# Substitutions in a minibinder against bacterial DNA polymerase III

The target is bacterial DNA polymerase III, possibly a single domain of it.

Target sequence: MEVNDIVLFDHQLLLNRSNNIDYKEGIIKSTISLMNFLKKNDLLIGIDPFNEDGSIKENIVIRKSNVTDEGFQLFVKPVNNWWNALDRGTPPEKVTILENGLKKILAAKK

Starting minibinder: MSVEEVRRMIEEVERKVEEVLRRISSPEVRAEIERYFGEIMEEVRRALERIVRRGSKDSLEALSVYLNFLLRVLRDFLNNN

Computed backbone of the complex, before any changes:
Amino acid sequence: MEVNDIVLFDHQLLLNRSNNIDYKEGIIKSTISLMNFLKKNDLLIGIDPFNEDGSIKENIVIRKSNVTDEGFQLFVKPVNNWWNALDRGTPPEKVTILENGLKKILAAKK
Amino acid sequence: MSVEEVRRMIEEVERKVEEVLRRISSPEVRAEIERYFGEIMEEVRRALERIVRRGSKDSLEALSVYLNFLLRVLRDFLNNN
């Protein structure tokens, strides 16, 4: 791992080379939701997680340099809170935790 | 985030790796996973040493994000295997 460009997210690592199809579909859905949220809110730098056909890239790695300061702050706490909510049954398409987290981050910026 | 909190996170990741390895019945798969996470944790420890030498708070926080991500990966493995 690069000392100055630390990994924040790695899609292939999260997939775990699992043979469990339901698990893999869940990971793909949650990754789509997260990447859409980051892209829609202009939090990504120098990376596009989607192929031309709109599908998610298989090899997504998000590093500290791939996110704005606000994107980094989202990874510090709101993303983990969102993942915990997914574990408790929140649908992967529901990104309310990320939305609220971003609002707080933007409000603190002033 | 303190260096000591990050060291505790490293230890937790290592404990989770050991728990994952105990659930793998194939000796060959177990060795591959052990080597893979061994390399990751070696890089994490080197990164922490550099961060401590340079006193970089931003890098320390980023390392904690990566360690939380690794804990998620390991928890997901334990829950699905």

All structures and changes in binding described here are a computer model's predictions, not measurements.

1. How does Glu43Lys/Leu63Phe/Leu70Tyr compare with the starting design? It is a much poorer predicted binder. In the binder's helix 3, Leu63 rests against target Ile6, whereas the larger Phe63 lies against target Met1. Lys43 in helix 2 and Tyr70 in helix 3 turn glancing contacts with target Met1 and Leu13, respectively, into closer packing. Losing the fit against Ile6 may matter, but this mutant cannot separate the substitutions.

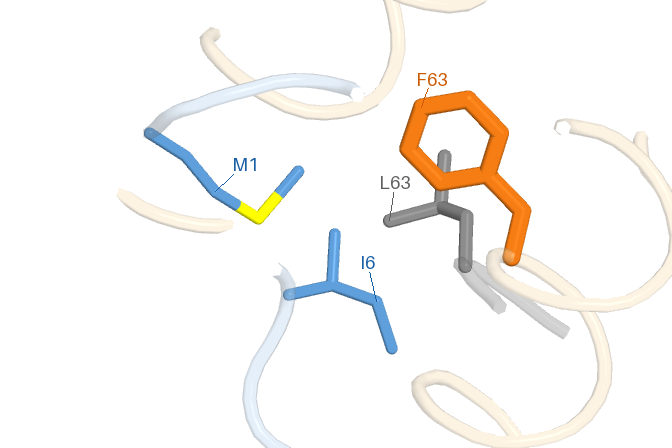
Leu63Phe near target Met1 and Ile6, with the old side chain gray, the new one orange and target residues blue. Each close-up shows one of several predicted models, with close polar atoms joined by dashes; a bond that most other predictions lack is treated as absent in the text.

2. What does Phe69Trp/Arg72Glu/Val73Phe do in helix 3? Predicted binding is greatly reduced, and the model cannot place the binder reliably. Originally, Phe69 nestles among target Phe9, Asp10, Leu13, Leu14 and Trp83, Val73 touches both leucines, and Arg72 forms a salt bridge with target Asp87. Larger rings could crowd this patch and glutamate could repel Asp87, though neither explanation is tested separately.

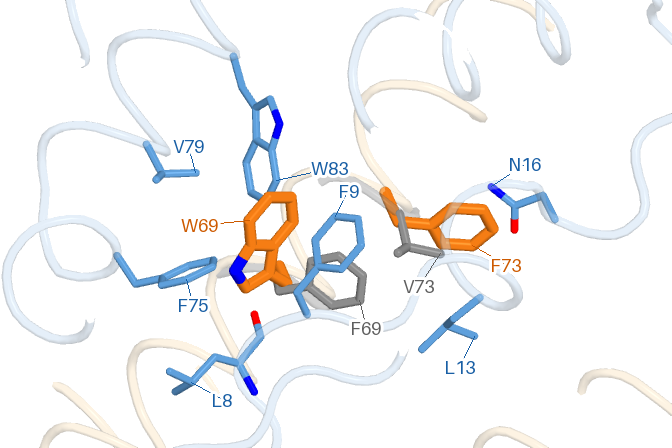
Phe69Trp and Val73Phe overlaid on the earlier pose, near target Phe9, Leu13 and Trp83.

3. Does Ile33Asp in helix 2 make a difference? Predicted binding is essentially unchanged, so the starting design remains the best design so far. Neither side chain keeps a steady contact with the target, which probably explains why exchanging a hydrophobic residue for a charged one matters so little.

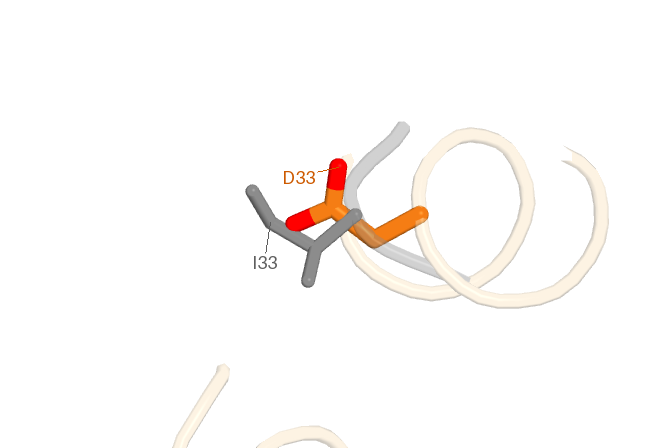
Ile33Asp, with no target residue close enough to draw.

4. How does Arg50Lys/Arg72Ala/Val73Ile fare? This mutant is a poorer predicted binder. Lys50 in helix 2 still touches target Val3. In helix 3, Ile73 keeps target Leu13 and Leu14 and adds Arg17, but loses a backbone hydrogen bond to Asn16. Ala72 still touches target Trp83, yet gives up arginine's hydrogen bond to that residue's backbone, its packing on Leu14 and its salt bridge with Asp87. The shortening at 72 is a plausible, unproven cause.

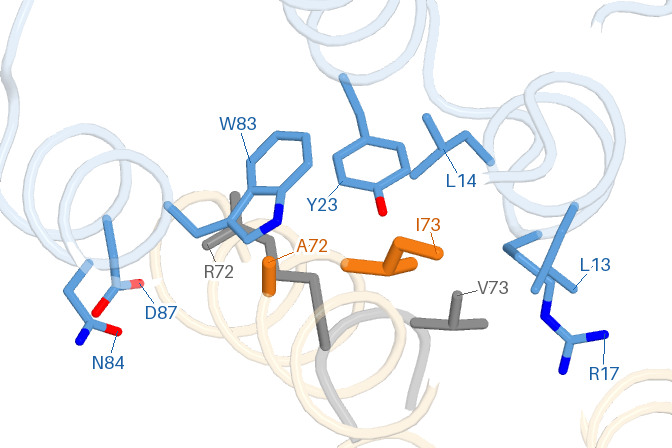
Val73Ile and Arg72Ala near target Leu13, Leu14, Arg17, Trp83 and Asp87.

5. What follows from Val44Ala/Ser59Ala/Ala62Glu? Predicted binding is sharply reduced. Ala62 in helix 3 sits against target Ile6, Lys64 and Phe72. Glu62 forms a salt bridge with Lys64 but leaves Ile6, and the binder shifts. The alanines at 44 in helix 2 and 59 in helix 3 lose only faint contacts. The new charge pair may not compensate for disturbing a snug site.

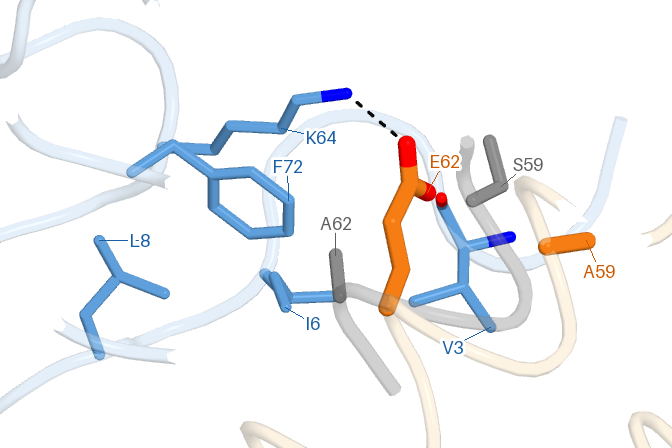
Ala62Glu and Ser59Ala near target Val3, Ile6, Lys64 and Phe72.

6. What happens with Ala62Ser alone? The result is a far poorer predicted binder. Serine keeps target Ile6 and hydrogen-bonds to Lys64, but no longer packs against Phe72, and binder Tyr36 loses target Leu13. Since serine is only slightly larger than alanine, its polar hydroxyl seems ill suited to this largely hydrophobic spot.

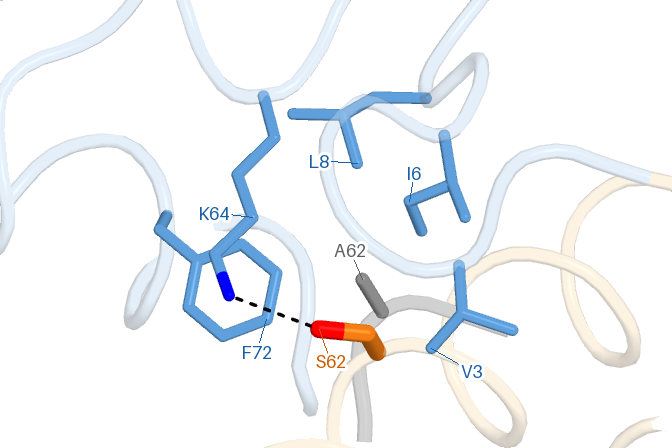
Ala62Ser near target Ile6, Lys64 and Phe72.

7. What does Glu43Lys do by itself? It reduces predicted binding. This helix 2 residue goes from brushing target Met1 to packing against it, while binder Tyr66 gains target Ile6 and binder Phe77 loses target Asn16. These contacts do not clearly explain the decline. It is smaller than in mutant 1, suggesting that Leu63Phe, Leu70Tyr or both added to the loss there.

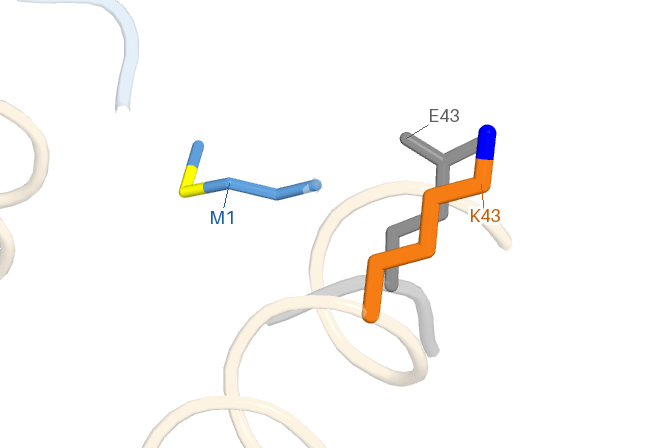
Glu43Lys beside target Met1.

8. How does Ala62Tyr compare? Predicted binding is greatly reduced, with no dependable arrangement of the complex. Tyrosine probably cannot fit where alanine's methyl group meets target Ile6, Lys64 and Phe72. Together with the serine result, this suggests a site that is selective for both size and polarity.

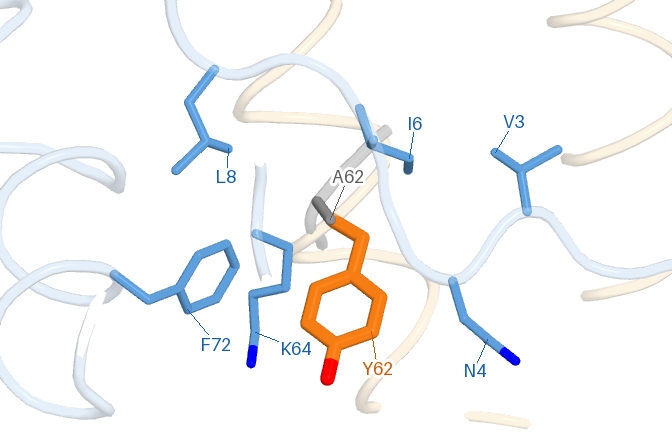
Ala62Tyr near target Ile6, Leu8, Lys64 and Phe72.

9. What is the effect of Asp76Gln in helix 3? Predicted binding stays about the same, and the substitution is not kept. Asp76 lies against target Tyr23, close to the like charge of target Asp87. Neutral glutamine retains Tyr23 and hydrogen-bonds to Asp87. That looks favorable, so the contacts do not explain the lack of gain.

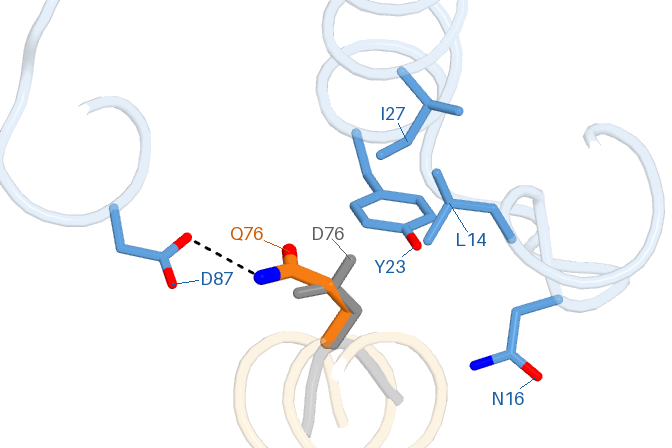
Asp76Gln near target Tyr23 and Asp87.

10. How does Glu61Asn in helix 3 turn out? It makes a much poorer predicted binder. Glu61 packs along target Phe72 and Val76, while the shorter asparagine reaches only Phe72. Even a charged side chain can cover hydrophobic surface with its carbon stem, so length may matter here, although the lost charge could also contribute.

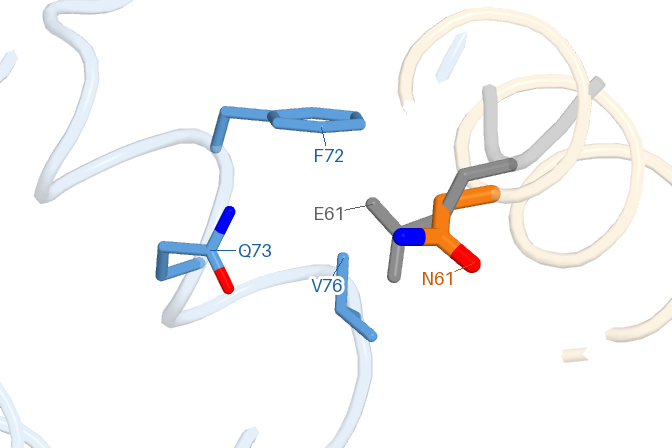
Glu61Asn near target Phe72, Gln73 and Val76.

11. Does Arg72Lys change anything? It leaves predicted binding about level and is not carried forward. Lysine preserves the packing against target Leu14 and Trp83 and the salt bridge with Asp87, losing the hydrogen bond to Trp83's backbone. Set beside the alanine and glutamate mutants, this suggests that length and positive charge are what count.

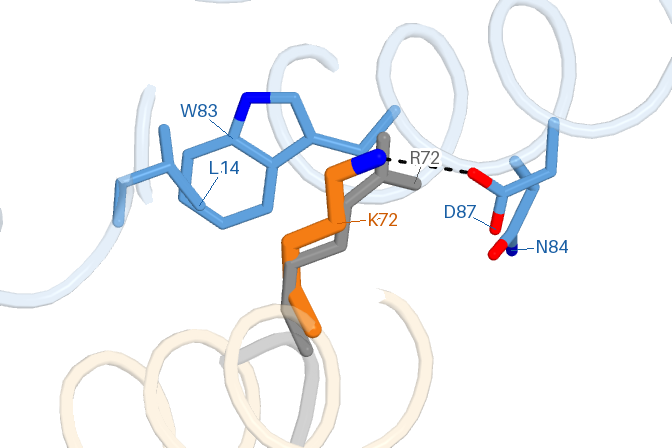
Arg72Lys near target Leu14, Trp83 and Asp87.

12. What comes of Ile51Leu/Asp58Tyr/Phe69Tyr? Predicted binding is heavily reduced. In helix 3, Tyr69 hydrogen-bonds to the backbone of target Asp10 but loses Leu13 and Leu14. Tyr58 trades light contact with target Lys64 and Phe72 for packing and backbone hydrogen bonds around Val3 to Asp5. Leu51 in helix 2 loses a faint touch on target Ile6. The binder shifts, so the new bonds may come at the expense of hydrophobic fit, though no single substitution can be blamed.

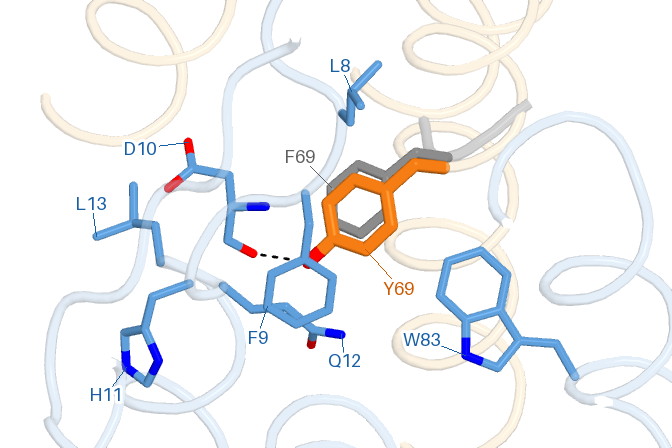
Phe69Tyr near target Phe9, Asp10, Leu13 and Trp83.

13. How does Glu43Phe/Val65Ala/Phe69Asn perform? It is a far poorer predicted binder, for which the model finds no convincing placement. Glu43 only grazed the target, but Val65 in helix 3 packed against target Leu8, Phe75 and Val76, next to the patch held by Phe69. Shrinking both and making one polar probably removes much of the hydrophobic center of the interface.

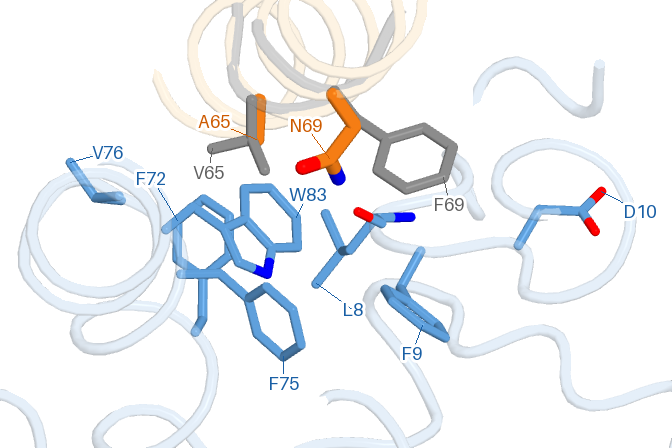
Phe69Asn and Val65Ala overlaid on the earlier pose, near target Leu8, Phe9, Phe75 and Trp83.

14. What about Arg50Met/Ser59Phe/Tyr66Leu? Predicted binding hardly changes, leaving the starting design as the best design so far. Met50 loosens the contact with target Val3, while Phe59 packs against Val3 and Asn4. Leu66 in helix 3 keeps target Val7 and exchanges Met1 for Ile6. This edge of the interface may be tolerant, or gains and losses may cancel.

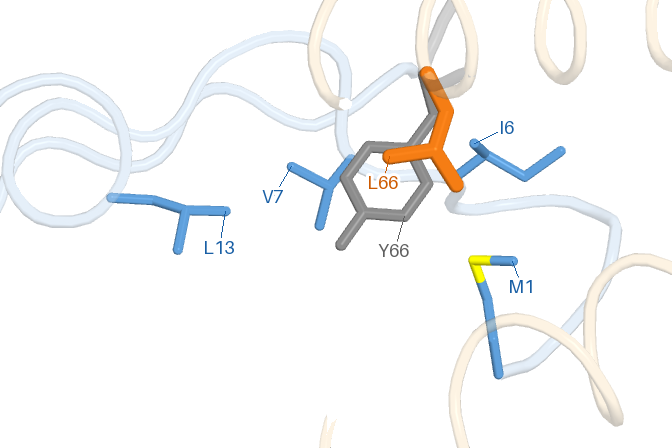
Tyr66Leu near target Met1, Ile6 and Val7.

15. What does Ile51Gln/Ala62Phe/Arg72Val do? Predicted binding is much reduced, and the binder's position becomes uncertain. Ile51 had only brushed target Ile6, but phenylalanine puts a ring into the small site at 62, and valine cannot form a salt bridge with target Asp87. Crowding would agree with Ala62Tyr, though the other substitutions may share responsibility.

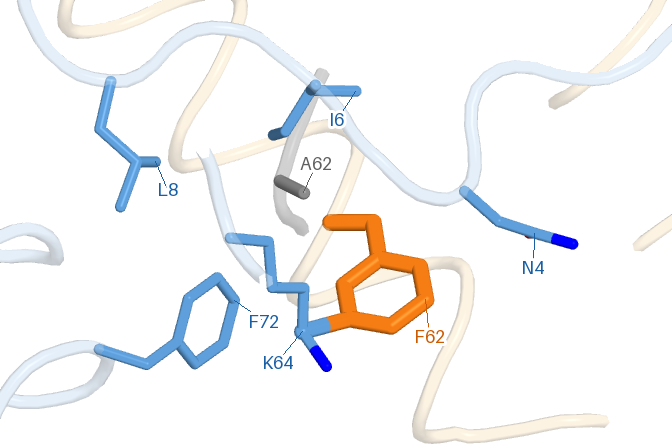
Ala62Phe near target Ile6, Lys64 and Phe72.

16. How does Asn80Tyr, at the end of helix 3, compare? It is a better predicted binder and becomes the best design so far. Both residues pack against target Tyr23, but an aromatic ring offers a broader surface, which probably suits that neighbor. Binder Arg72 also gains a hydrogen bond to target Asn84.

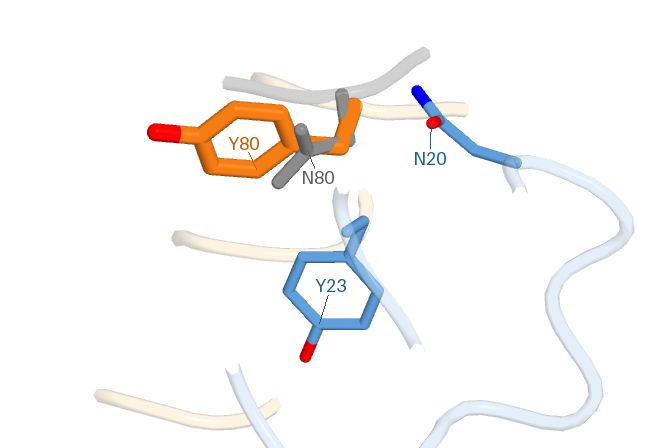
Asn80Tyr near target Asn20 and Tyr23.

17. With Tyr80 in place, what does Glu42Arg do? Predicted binding is about unchanged, and Glu42 stays. Neither side chain at this helix 2 position makes lasting contact with the target, so the reversed charge presumably has little to act on.

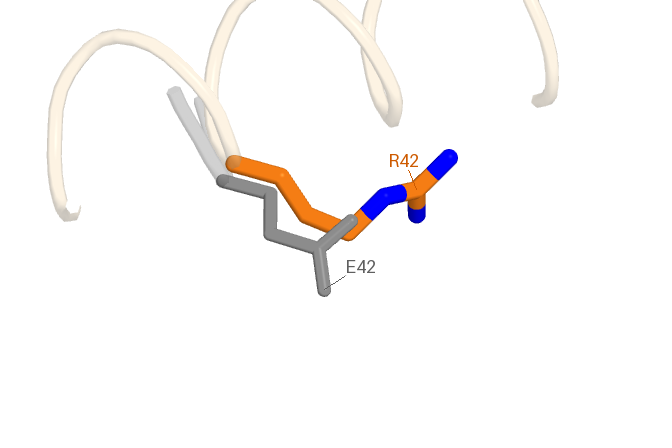
Glu42Arg, with no target residue within drawing range.

18. How does Asp76Val/Tyr80Met/Asn81Ser compare with the best design so far? Predicted binding is reduced. Val76 adds packing against target Leu14 and Ile27 but cannot keep aspartate's hydrogen bond to Tyr23. Met80 leaves Tyr23 for target Arg17 and Ser18, and Ser81, at the chain's end, loses light contacts with that same loop. A weaker hold on Tyr23 is a reasonable explanation, though the substitutions are not separated.

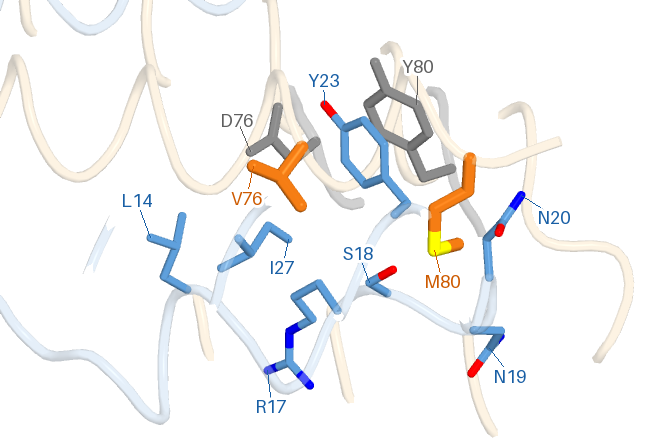
Asp76Val and Tyr80Met near target Leu14, Arg17, Ser18, Tyr23 and Ile27.

19. What happens when Met1Ile/Asn68Ile/Phe77Gln is added to the Tyr80 design? Predicted binding is improved, and all three substitutions are kept. Binder residue 1 has no steady target contact before or after. In helix 3, Ile68 gains only a light touch on target Asn80, and Gln77 packs against target Asn16 as phenylalanine did. An amide may suit that polar loop, but the contacts neither explain the gain nor assign it to one substitution.

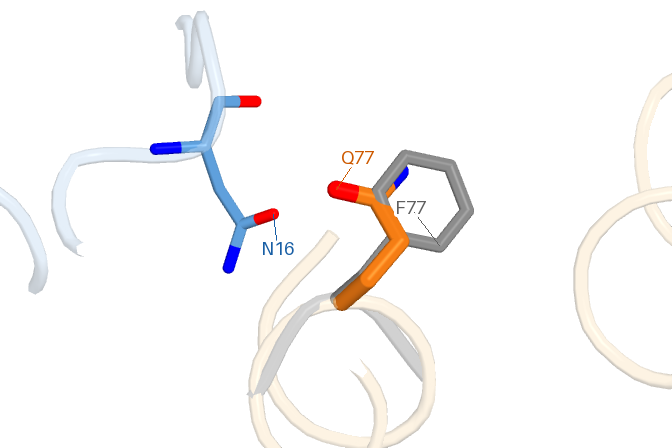
Phe77Gln beside target Asn16.

The best design overall carries Met1Ile/Asn68Ile/Phe77Gln/Asn80Tyr. It is a far better predicted binder than the starting design, and its interface is modelled with confidence.

Final sequence: ISVEEVRRMIEEVERKVEEVLRRISSPEVRAEIERYFGEIMEEVRRALERIVRRGSKDSLEALSVYLIFLLRVLRDQLNYN

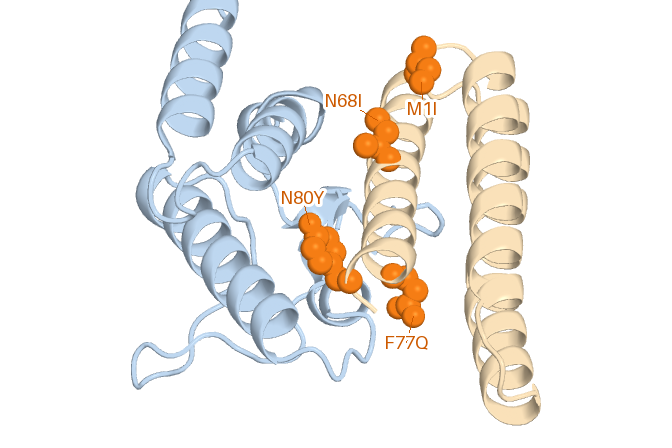
The final complex, with the target pale blue, the binder pale orange and side chains that differ from the start as orange spheres.

The predictions favor a binder whose helix 3 fits closely along the target's hydrophobic surface. That means small, nonpolar Ala62 against target Ile6 and Phe72, and long Glu61 across target Phe72 and Val76. It also appears to mean hydrophobic Leu63, Val65, Phe69 and Val73, with Phe69 among target Leu13, Leu14 and Trp83, although these were changed only in combinations. Position 72 seems to need a long, positive side chain that reaches target Asp87. Toward the helix's end, the predictions favor tyrosine at 80 against target Tyr23 and accept aspartate or glutamine at 76, while Ile1, Ile68 and Gln77 help as a group.

They disfavor bulk or polarity at 62, asparagine at 61, lysine at 43 and combinations that replace Phe69 or remove the positive charge at 72. A new hydrogen bond or salt bridge is not expected to help when it costs hydrophobic packing.